# Side-chain substitutions in a minibinder against a WLM domain-containing protein

The target is a bacterial WLM domain-containing protein.

Target sequence: MPYSRRRFSRSDERAYARSNAITAIRVLPSAVLRTRVAAVAAALATEDRRRVELASQQVLDEFCQLLRVAPLRVEVCGKRPTNHYGELHGLYTPANGTATRDRVQVWMRTARRLQVVAFKTFLRTLLHELCHHLDYEYLKLECSFHTEGFYRRESSLVYTALPRTTERRVREPLAGGALRVARSIPGLEQSP

Starting binder sequence: MKKISYPFFQEILKKFGIDPQEAIENFAKNIEFQKRTYTKEERKELAEFYRELGFEEIAKALEE

Predicted starting complex, target first:
Amino acid sequence: MPYSRRRFSRSDERAYARSNAITAIRVLPSAVLRTRVAAVAAALATEDRRRVELASQQVLDEFCQLLRVAPLRVEVCGKRPTNHYGELHGLYTPANGTATRDRVQVWMRTARRLQVVAFKTFLRTLLHELCHHLDYEYLKLECSFHTEGFYRRESSLVYTALPRTTERRVREPLAGGALRVARSIPGLEQSP
Amino acid sequence: MKKISYPFFQEILKKFGIDPQEAIENFAKNIEFQKRTYTKEERKELAEFYRELGFEEIAKALEE
Repeated sequence: MPYSRRRFSRSDERAYARSNAITAIRVLPSAVLRTRVAAVAAALATEDRRRVELASQQVLDEFCQLLRVAPLRVEVCGKRPTNHYGELHGLYTPANGTATRDRVQVWMRTARRLQVVAFKTFLRTLLHELCHHLDYEYLKLECSFHTEGFYRRESSLVYTALPRTTERRVREPLAGGALRVARSIPGLEQSP
Repeated sequence: MKKISYPFFQEILKKFGIDPQEAIENFAKNIEFQKRTYTKEERKELAEFYRELGFEEIAKALEE
């Protein structure tokens, strides 16, 4: 059953329609970007918040540079906040009078068991918040709504960031905080 | 706190389809952007991370 919606302003309606019409963000292939994304996977294996934060900042800086938009500040946090609606995975905060840059916060540990989230889940959350920044700074939308176009653009960025060995479709839930992800990267306890 | 070994990172790069030599060159690109974007303290932390990944020359460049 679809939910009833309150009427948007005319400006809201324009932003919503424009957002829906744009289903991808085209980013030129970048070995730098994919190498930096690989470093996020490596950092998550260490379970070190600060290393994940540095690697994530490097990824978003490359996206912003490739798209010629102002950089944003990345903060990686530990335990996800919860409320009666669920867990908070990420948050985008636009710049204001006291902050000079837009900010993205991403939480790397589940609320229940404090487990480090799966790499692909973390990456999708990180790029989800980047899409809010791009809605304002790249697409010049007046509001950043979670449209179908928004989620298609998010997937477009995830595809750009991941290996291009095949064009296989990958189905994953967007809410991956409770999902088990079978990592084939056993960086927690070994040298090769 | 665990550290990333260089052979482990090479395995990750292989799964991403990235040649390790190319990865070194890719991390070296846009050093000037990183120097403009990060504070000296942030670059020191990045340098420590790059050393863990096995990229000493990149770490030294960031610390300049």

All structures and binding changes described here are computational predictions, not experimental observations.

## Trial 1: E52V

Relative to the starting sequence, E52V is predicted to leave complex formation essentially unaffected. In binder helix 3, E52 forms a salt bridge with target R51. Valine gives up the charge but still packs against that arginine, suggesting that the ion pair contributes little. The starting design remains the parent sequence.

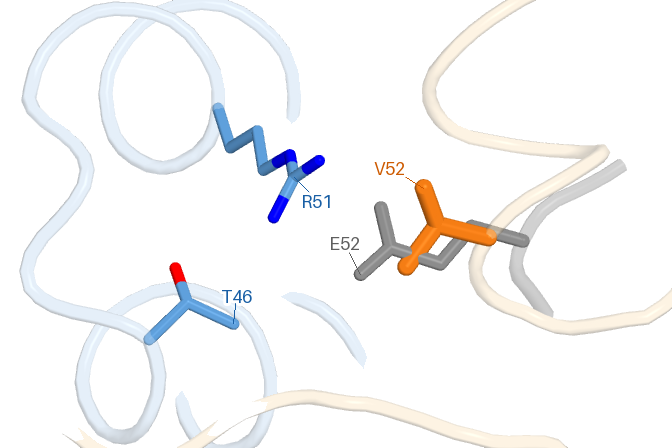
E52V beside target T46 and R51, with the old side chain gray, the new one orange and target residues blue. Here and below, any dashes link polar atoms that lie close in one sampled model; a bond that most other predictions lack is treated as absent in the text.

## Trial 2: A23Y/Y50R

A23Y/Y50R is expected to be strongly detrimental to binding and is discarded. In the parent, A23 of helix 2 grazes target T35, and Y50 of helix 3 hydrogen-bonds to target Q58. The variant cannot be placed reliably, so crowding by tyrosine and repulsion between arginines remain conjectures.

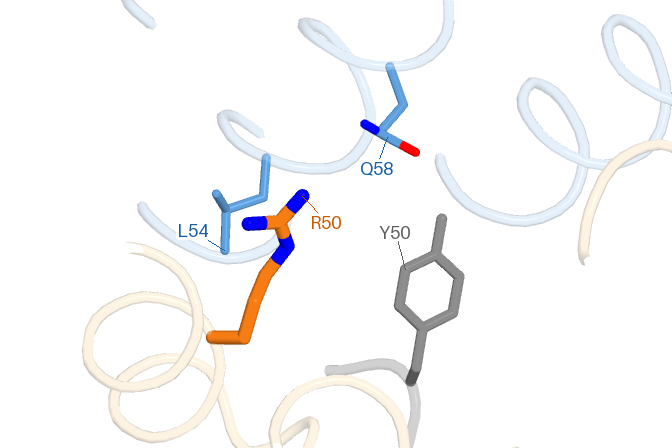
Y50R laid onto the parent's pose, beside target L54 and Q58.

## Trial 3: F33Y/Q34N

With F33Y/Q34N in helix 2, the binder is predicted to bind much more tightly. F33 packs against target D61 and Q65, whereas Y33 retains the D61 contact and adds a hydrogen bond to it. Q34 only skims target R36 and Q58, but the shorter N34 hydrogen-bonds to Q58. Better-matched polar groups plausibly explain the gain, although neither substitution is tested alone. The variant becomes the parent sequence.

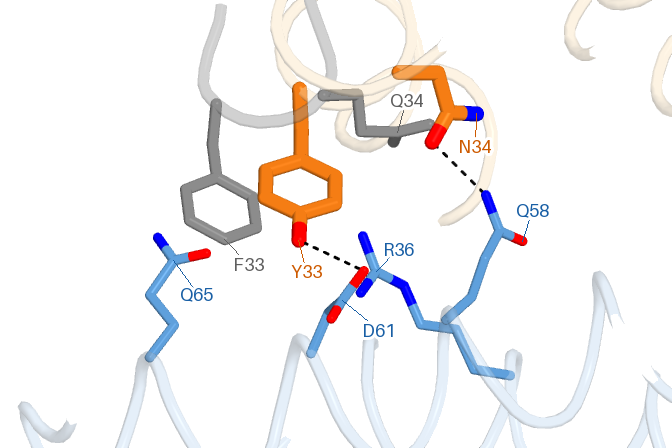
F33Y/Q34N with target R36, Q58, D61 and Q65.

## Trial 4: I4Y/F49Y

Relative to the parent sequence, I4Y/F49Y is computed to disfavor complex formation. In the N-terminal loop, Y4 keeps isoleucine's contacts with target A42 and T46 and reaches R51. In helix 3, residue 49 moves from target A42, A43 and R51 to L54 and A55. Binder K2 also loses its backbone hydrogen bond to target T46, so the added bulk may unseat the loop. Neither substitution is kept.

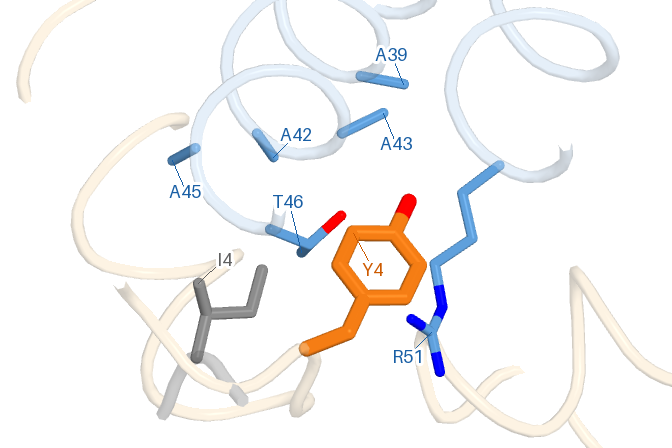
I4Y among target A39, A42, A43, A45, T46 and R51.

## Trial 5: N26M

N26M is predicted to be highly beneficial for binding. In helix 2, N26 hydrogen-bonds to target T35 and the backbone of A31. Methionine sacrifices these bonds but still lies against target A31, V32 and T35, while binder F9 and F16 gain contacts with target A39 and A41. This largely nonpolar patch probably suits a side chain that is easier to withdraw from water. N26M is carried forward.

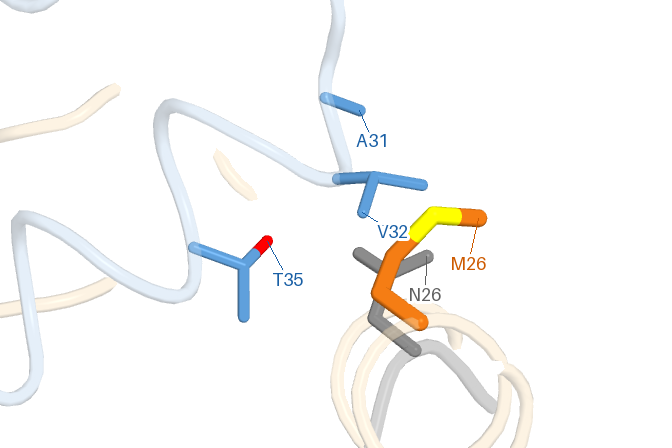
N26M against target A31, V32 and T35.

## Trial 6: F27Y/T37W

Once F27Y/T37W is introduced into helix 2, modelled binding is much looser. F27 rests on target T35 and A39, whereas Y27 instead hydrogen-bonds to target Q58. T37 only brushes target R101, while W37 packs against target P71. Binder M26 also leaves target T35, and the new contacts may not repay the lost packing. The parent sequence is retained.

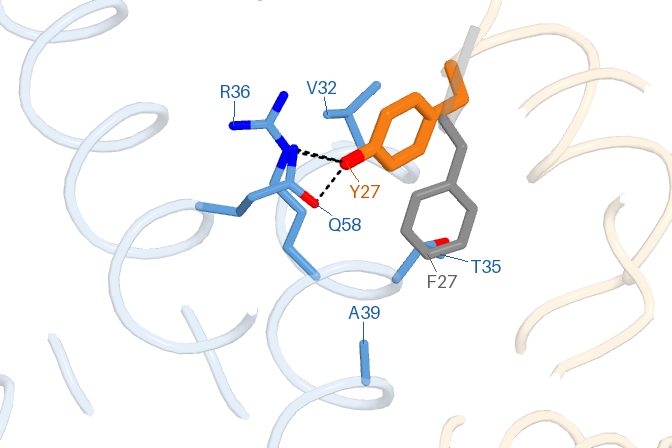
F27Y with target V32, T35, R36, A39 and Q58.

## Trial 7: F49L

In the prediction, F49L seems to leave complex formation unchanged. Leucine preserves phenylalanine's packing against target R51, L54 and A55 but no longer reaches A39 or A43. A smaller hydrophobic residue therefore appears sufficient here, though it is not adopted.

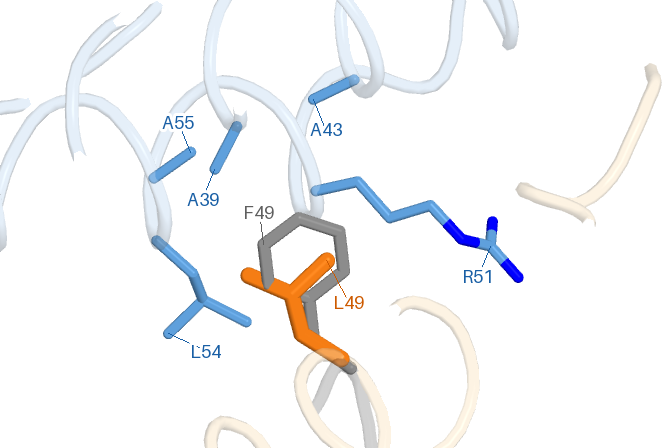
F49L with target A39, A43, R51, L54 and A55.

## Trial 8: A23S/L53A

A23S/L53A is computed to be severely detrimental to binding and is dropped. Binder A23 and L53, the latter in helix 3, make only marginal contact with target T35 and A39, respectively, and the variant has no dependable binding arrangement. These contacts do not explain the loss, which might instead involve the binder's own fold.

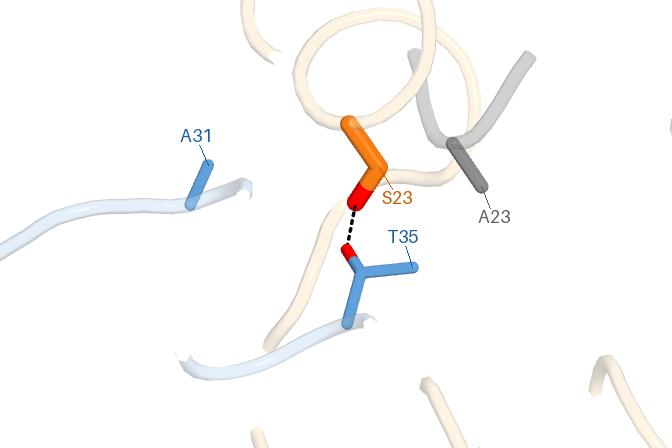
A23S near target A31 and T35.

## Trial 9: I4L/N30S

With I4L/N30S, the binder is expected to hold the target more tightly. L4 keeps the contacts with target A42 and T46 and adds R51, while binder K2 gains packing against target A45. In helix 2, N30 packs against target R36 and hydrogen-bonds to Q58; serine scarcely reaches either, but binder F27 now meets R36. Improved packing may outweigh the lost bond, and both substitutions enter the parent sequence.

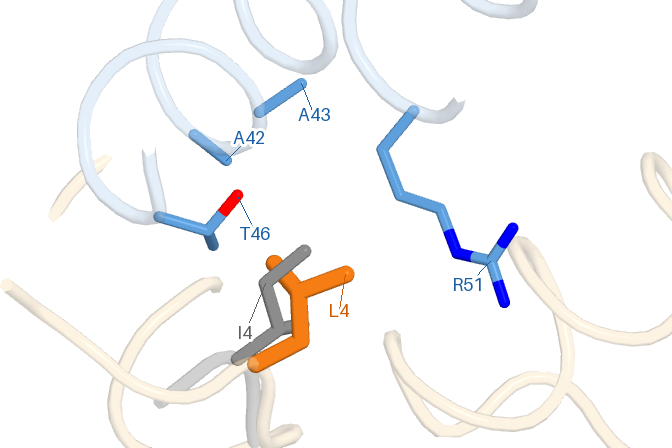
I4L with target A42, A43, T46 and R51.

## Trial 10: I18F/Y38H

Relative to the parent sequence, I18F/Y38H is predicted to disfavor complex formation strongly. Both positions lie in binder loops, where I18 packs against target R34 and T35 and Y38 hydrogen-bonds to target D61. Phenylalanine may fit poorly, or histidine may fall short of the aspartate, but the variant's placement is too uncertain to tell. The pair is rejected.

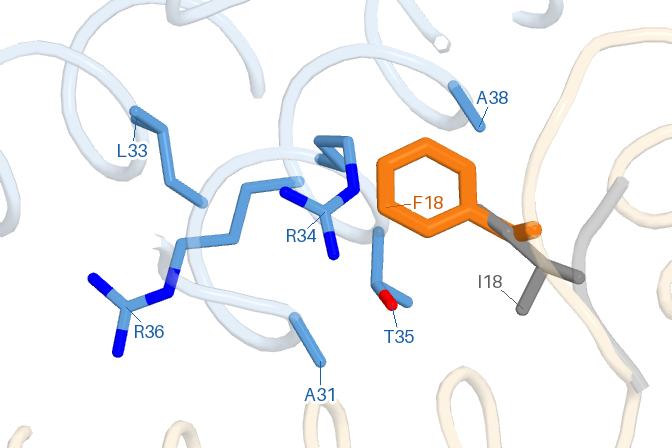
I18F laid onto the parent's pose, with target A31, L33, R34, T35, R36 and A38.

## Trial 11: L4M/F9L

L4M/F9L is expected to be very damaging to binding and is not kept. In the parent, L4 contacts target A42, T46 and R51, and F9 of helix 1 covers target A38, A39 and A42. No trustworthy complex emerges for the variant. One possibility is that leucine cannot cover this alanine surface as the ring does.

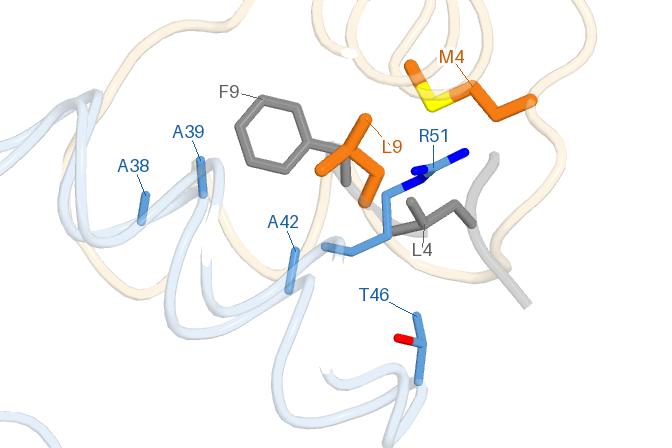
L4M/F9L laid onto the parent's pose, with target A38, A39, A42, T46 and R51.

## Trial 12: E45D/Y50D

With E45D/Y50D in helix 3, the binder is predicted to bind more loosely. D45 preserves glutamate's salt bridge to target R50 and its packing against L54. Binder Y50 lightly touches target Q58, whereas D50 pairs with target R36. However, binder L4, M26 and F27 lose contact with target A42, T35 and A39, respectively, which may cost more than the new ion pair returns. The parent sequence stands.

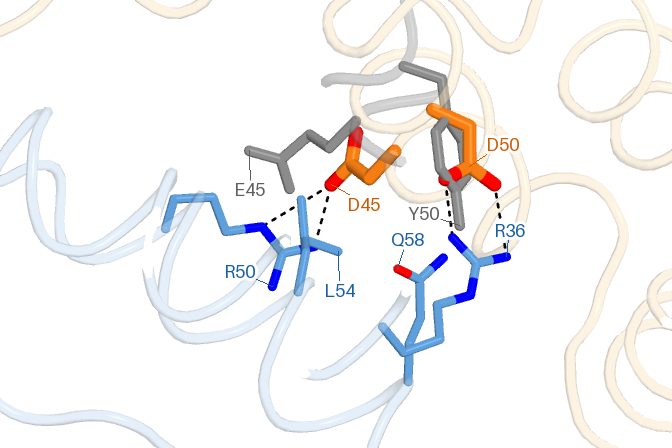
E45D/Y50D with target R36, R50, L54 and Q58.

## Trial 13: M1L/I18R

M1L/I18R is computed to disfavor complex formation greatly and is discarded. The binder shifts, with residue 1 moving from target T46 and E47 to R51, and binder K2 losing its backbone hydrogen bond to target A45. R18 finds no stable partner to replace isoleucine's packing against target R34 and T35. A positive charge near R34 could be responsible, but its effect is not isolated.

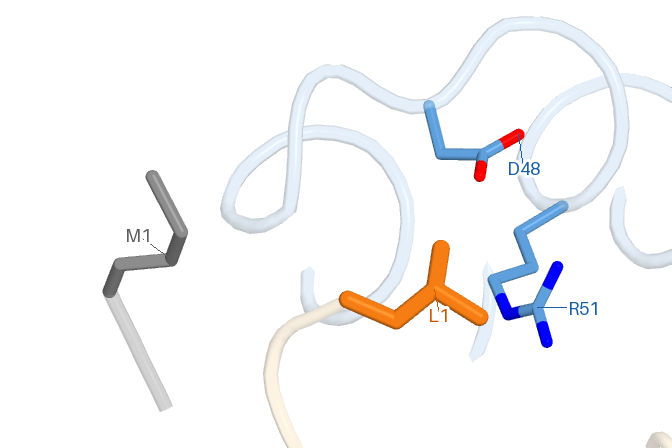
M1L with the old binder laid onto the new pose, beside target D48 and R51.

## Trial 14: F27W

F27W is predicted to be roughly neutral for binding. Tryptophan retains phenylalanine's packing against target T35, R36 and A39 and adds a hydrogen bond to T35. Meanwhile, binder K2 and F9 lose contact with target A45 and A42, perhaps cancelling any benefit. F27 stays in the parent sequence.

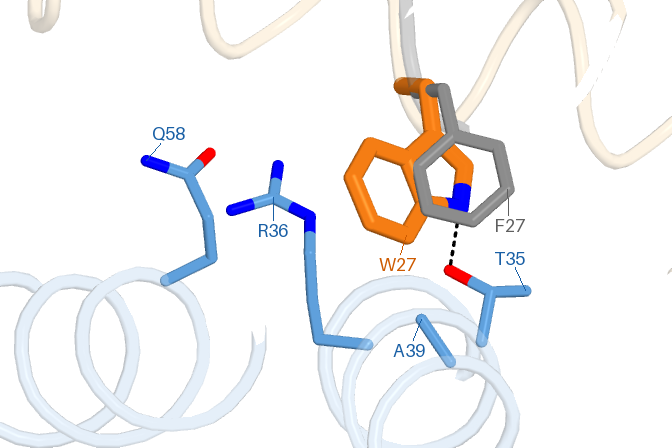
F27W with target T35, R36, A39 and Q58.

## Trial 15: E45N

With E45N, the binder is expected to bind about as before. Asparagine replaces the salt bridge to target R50 with a hydrogen bond and still packs against target R50 and L54. The charge thus seems dispensable, but the substitution is not carried forward.

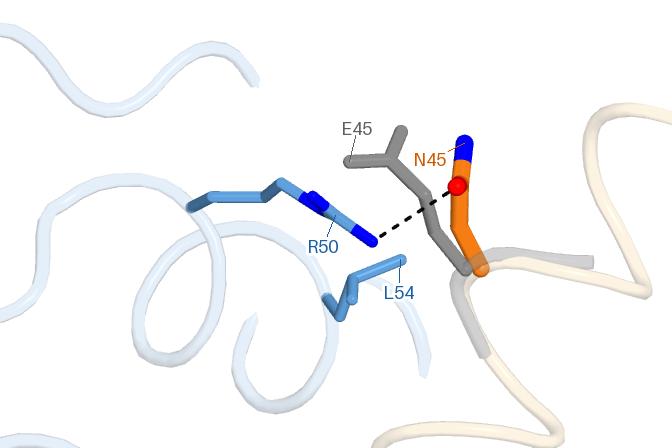
E45N beside target R50 and L54.

## Trial 16: I12D/F16L

Relative to the parent sequence, I12D/F16L is predicted to disfavor complex formation sharply. In helix 1, I12 lies on target A38 and A42, and F16 contacts target V37, A38, A41, F119 and P163. The variant cannot be positioned with confidence and is rejected. Burying a carboxylate and shrinking the aromatic residue could each disrupt this nonpolar contact.

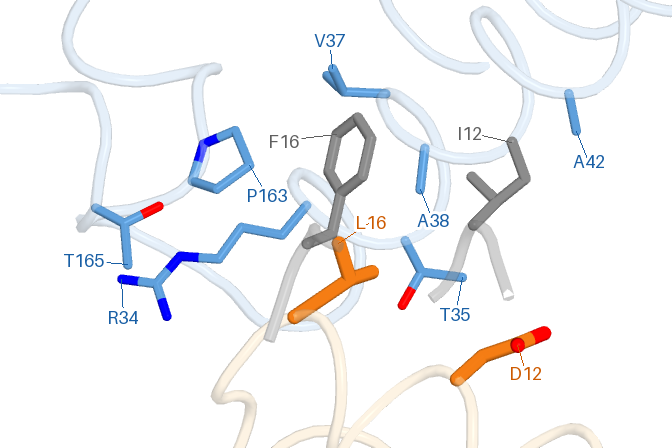
I12D/F16L with target R34, T35, V37, A38, A42, P163 and T165.

## The final design and the target's preferences

The best design comes from trial 9 and carries I4L/N26M/N30S/F33Y/Q34N. Its interface is modelled with confidence, and its predicted binding is far better than that of the starting sequence.

Final binder sequence: MKKLSYPFFQEILKKFGIDPQEAIEMFAKSIEYNKRTYTKEERKELAEFYRELGFEEIAKALEE

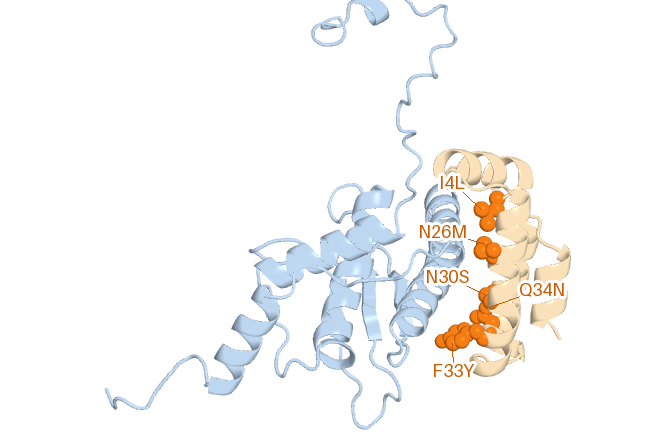
The final complex, with the target pale blue, the binder pale orange and the substituted side chains as orange spheres.

The predictions favor hydrophobic coverage of the target's alanine-rich helix from A31 to T46. The binder supplies this through aliphatic residues at 4, 12 and 18, aromatic residues at 8, 9, 16 and 27, and methionine at 26, the only individually isolated improvement. Position 27 accepts phenylalanine or tryptophan, and position 49 phenylalanine or leucine.

Around target Q58 and D61, the predictions favor neutral side chains capable of hydrogen bonding. In the final complex, binder N34 and Y38 make these bonds, while Y33 packs against target D61 and Q65. The salt bridges from binder E45 and E52 to target R50 and R51 each appear optional.

Changes to avoid are less certain, because every unfavorable variant carries paired substitutions. The predictions caution against charges at binder positions 12, 18 and 50, smaller residues at 9 and 16, replacement of A23, and polar contacts gained at the expense of nonpolar packing.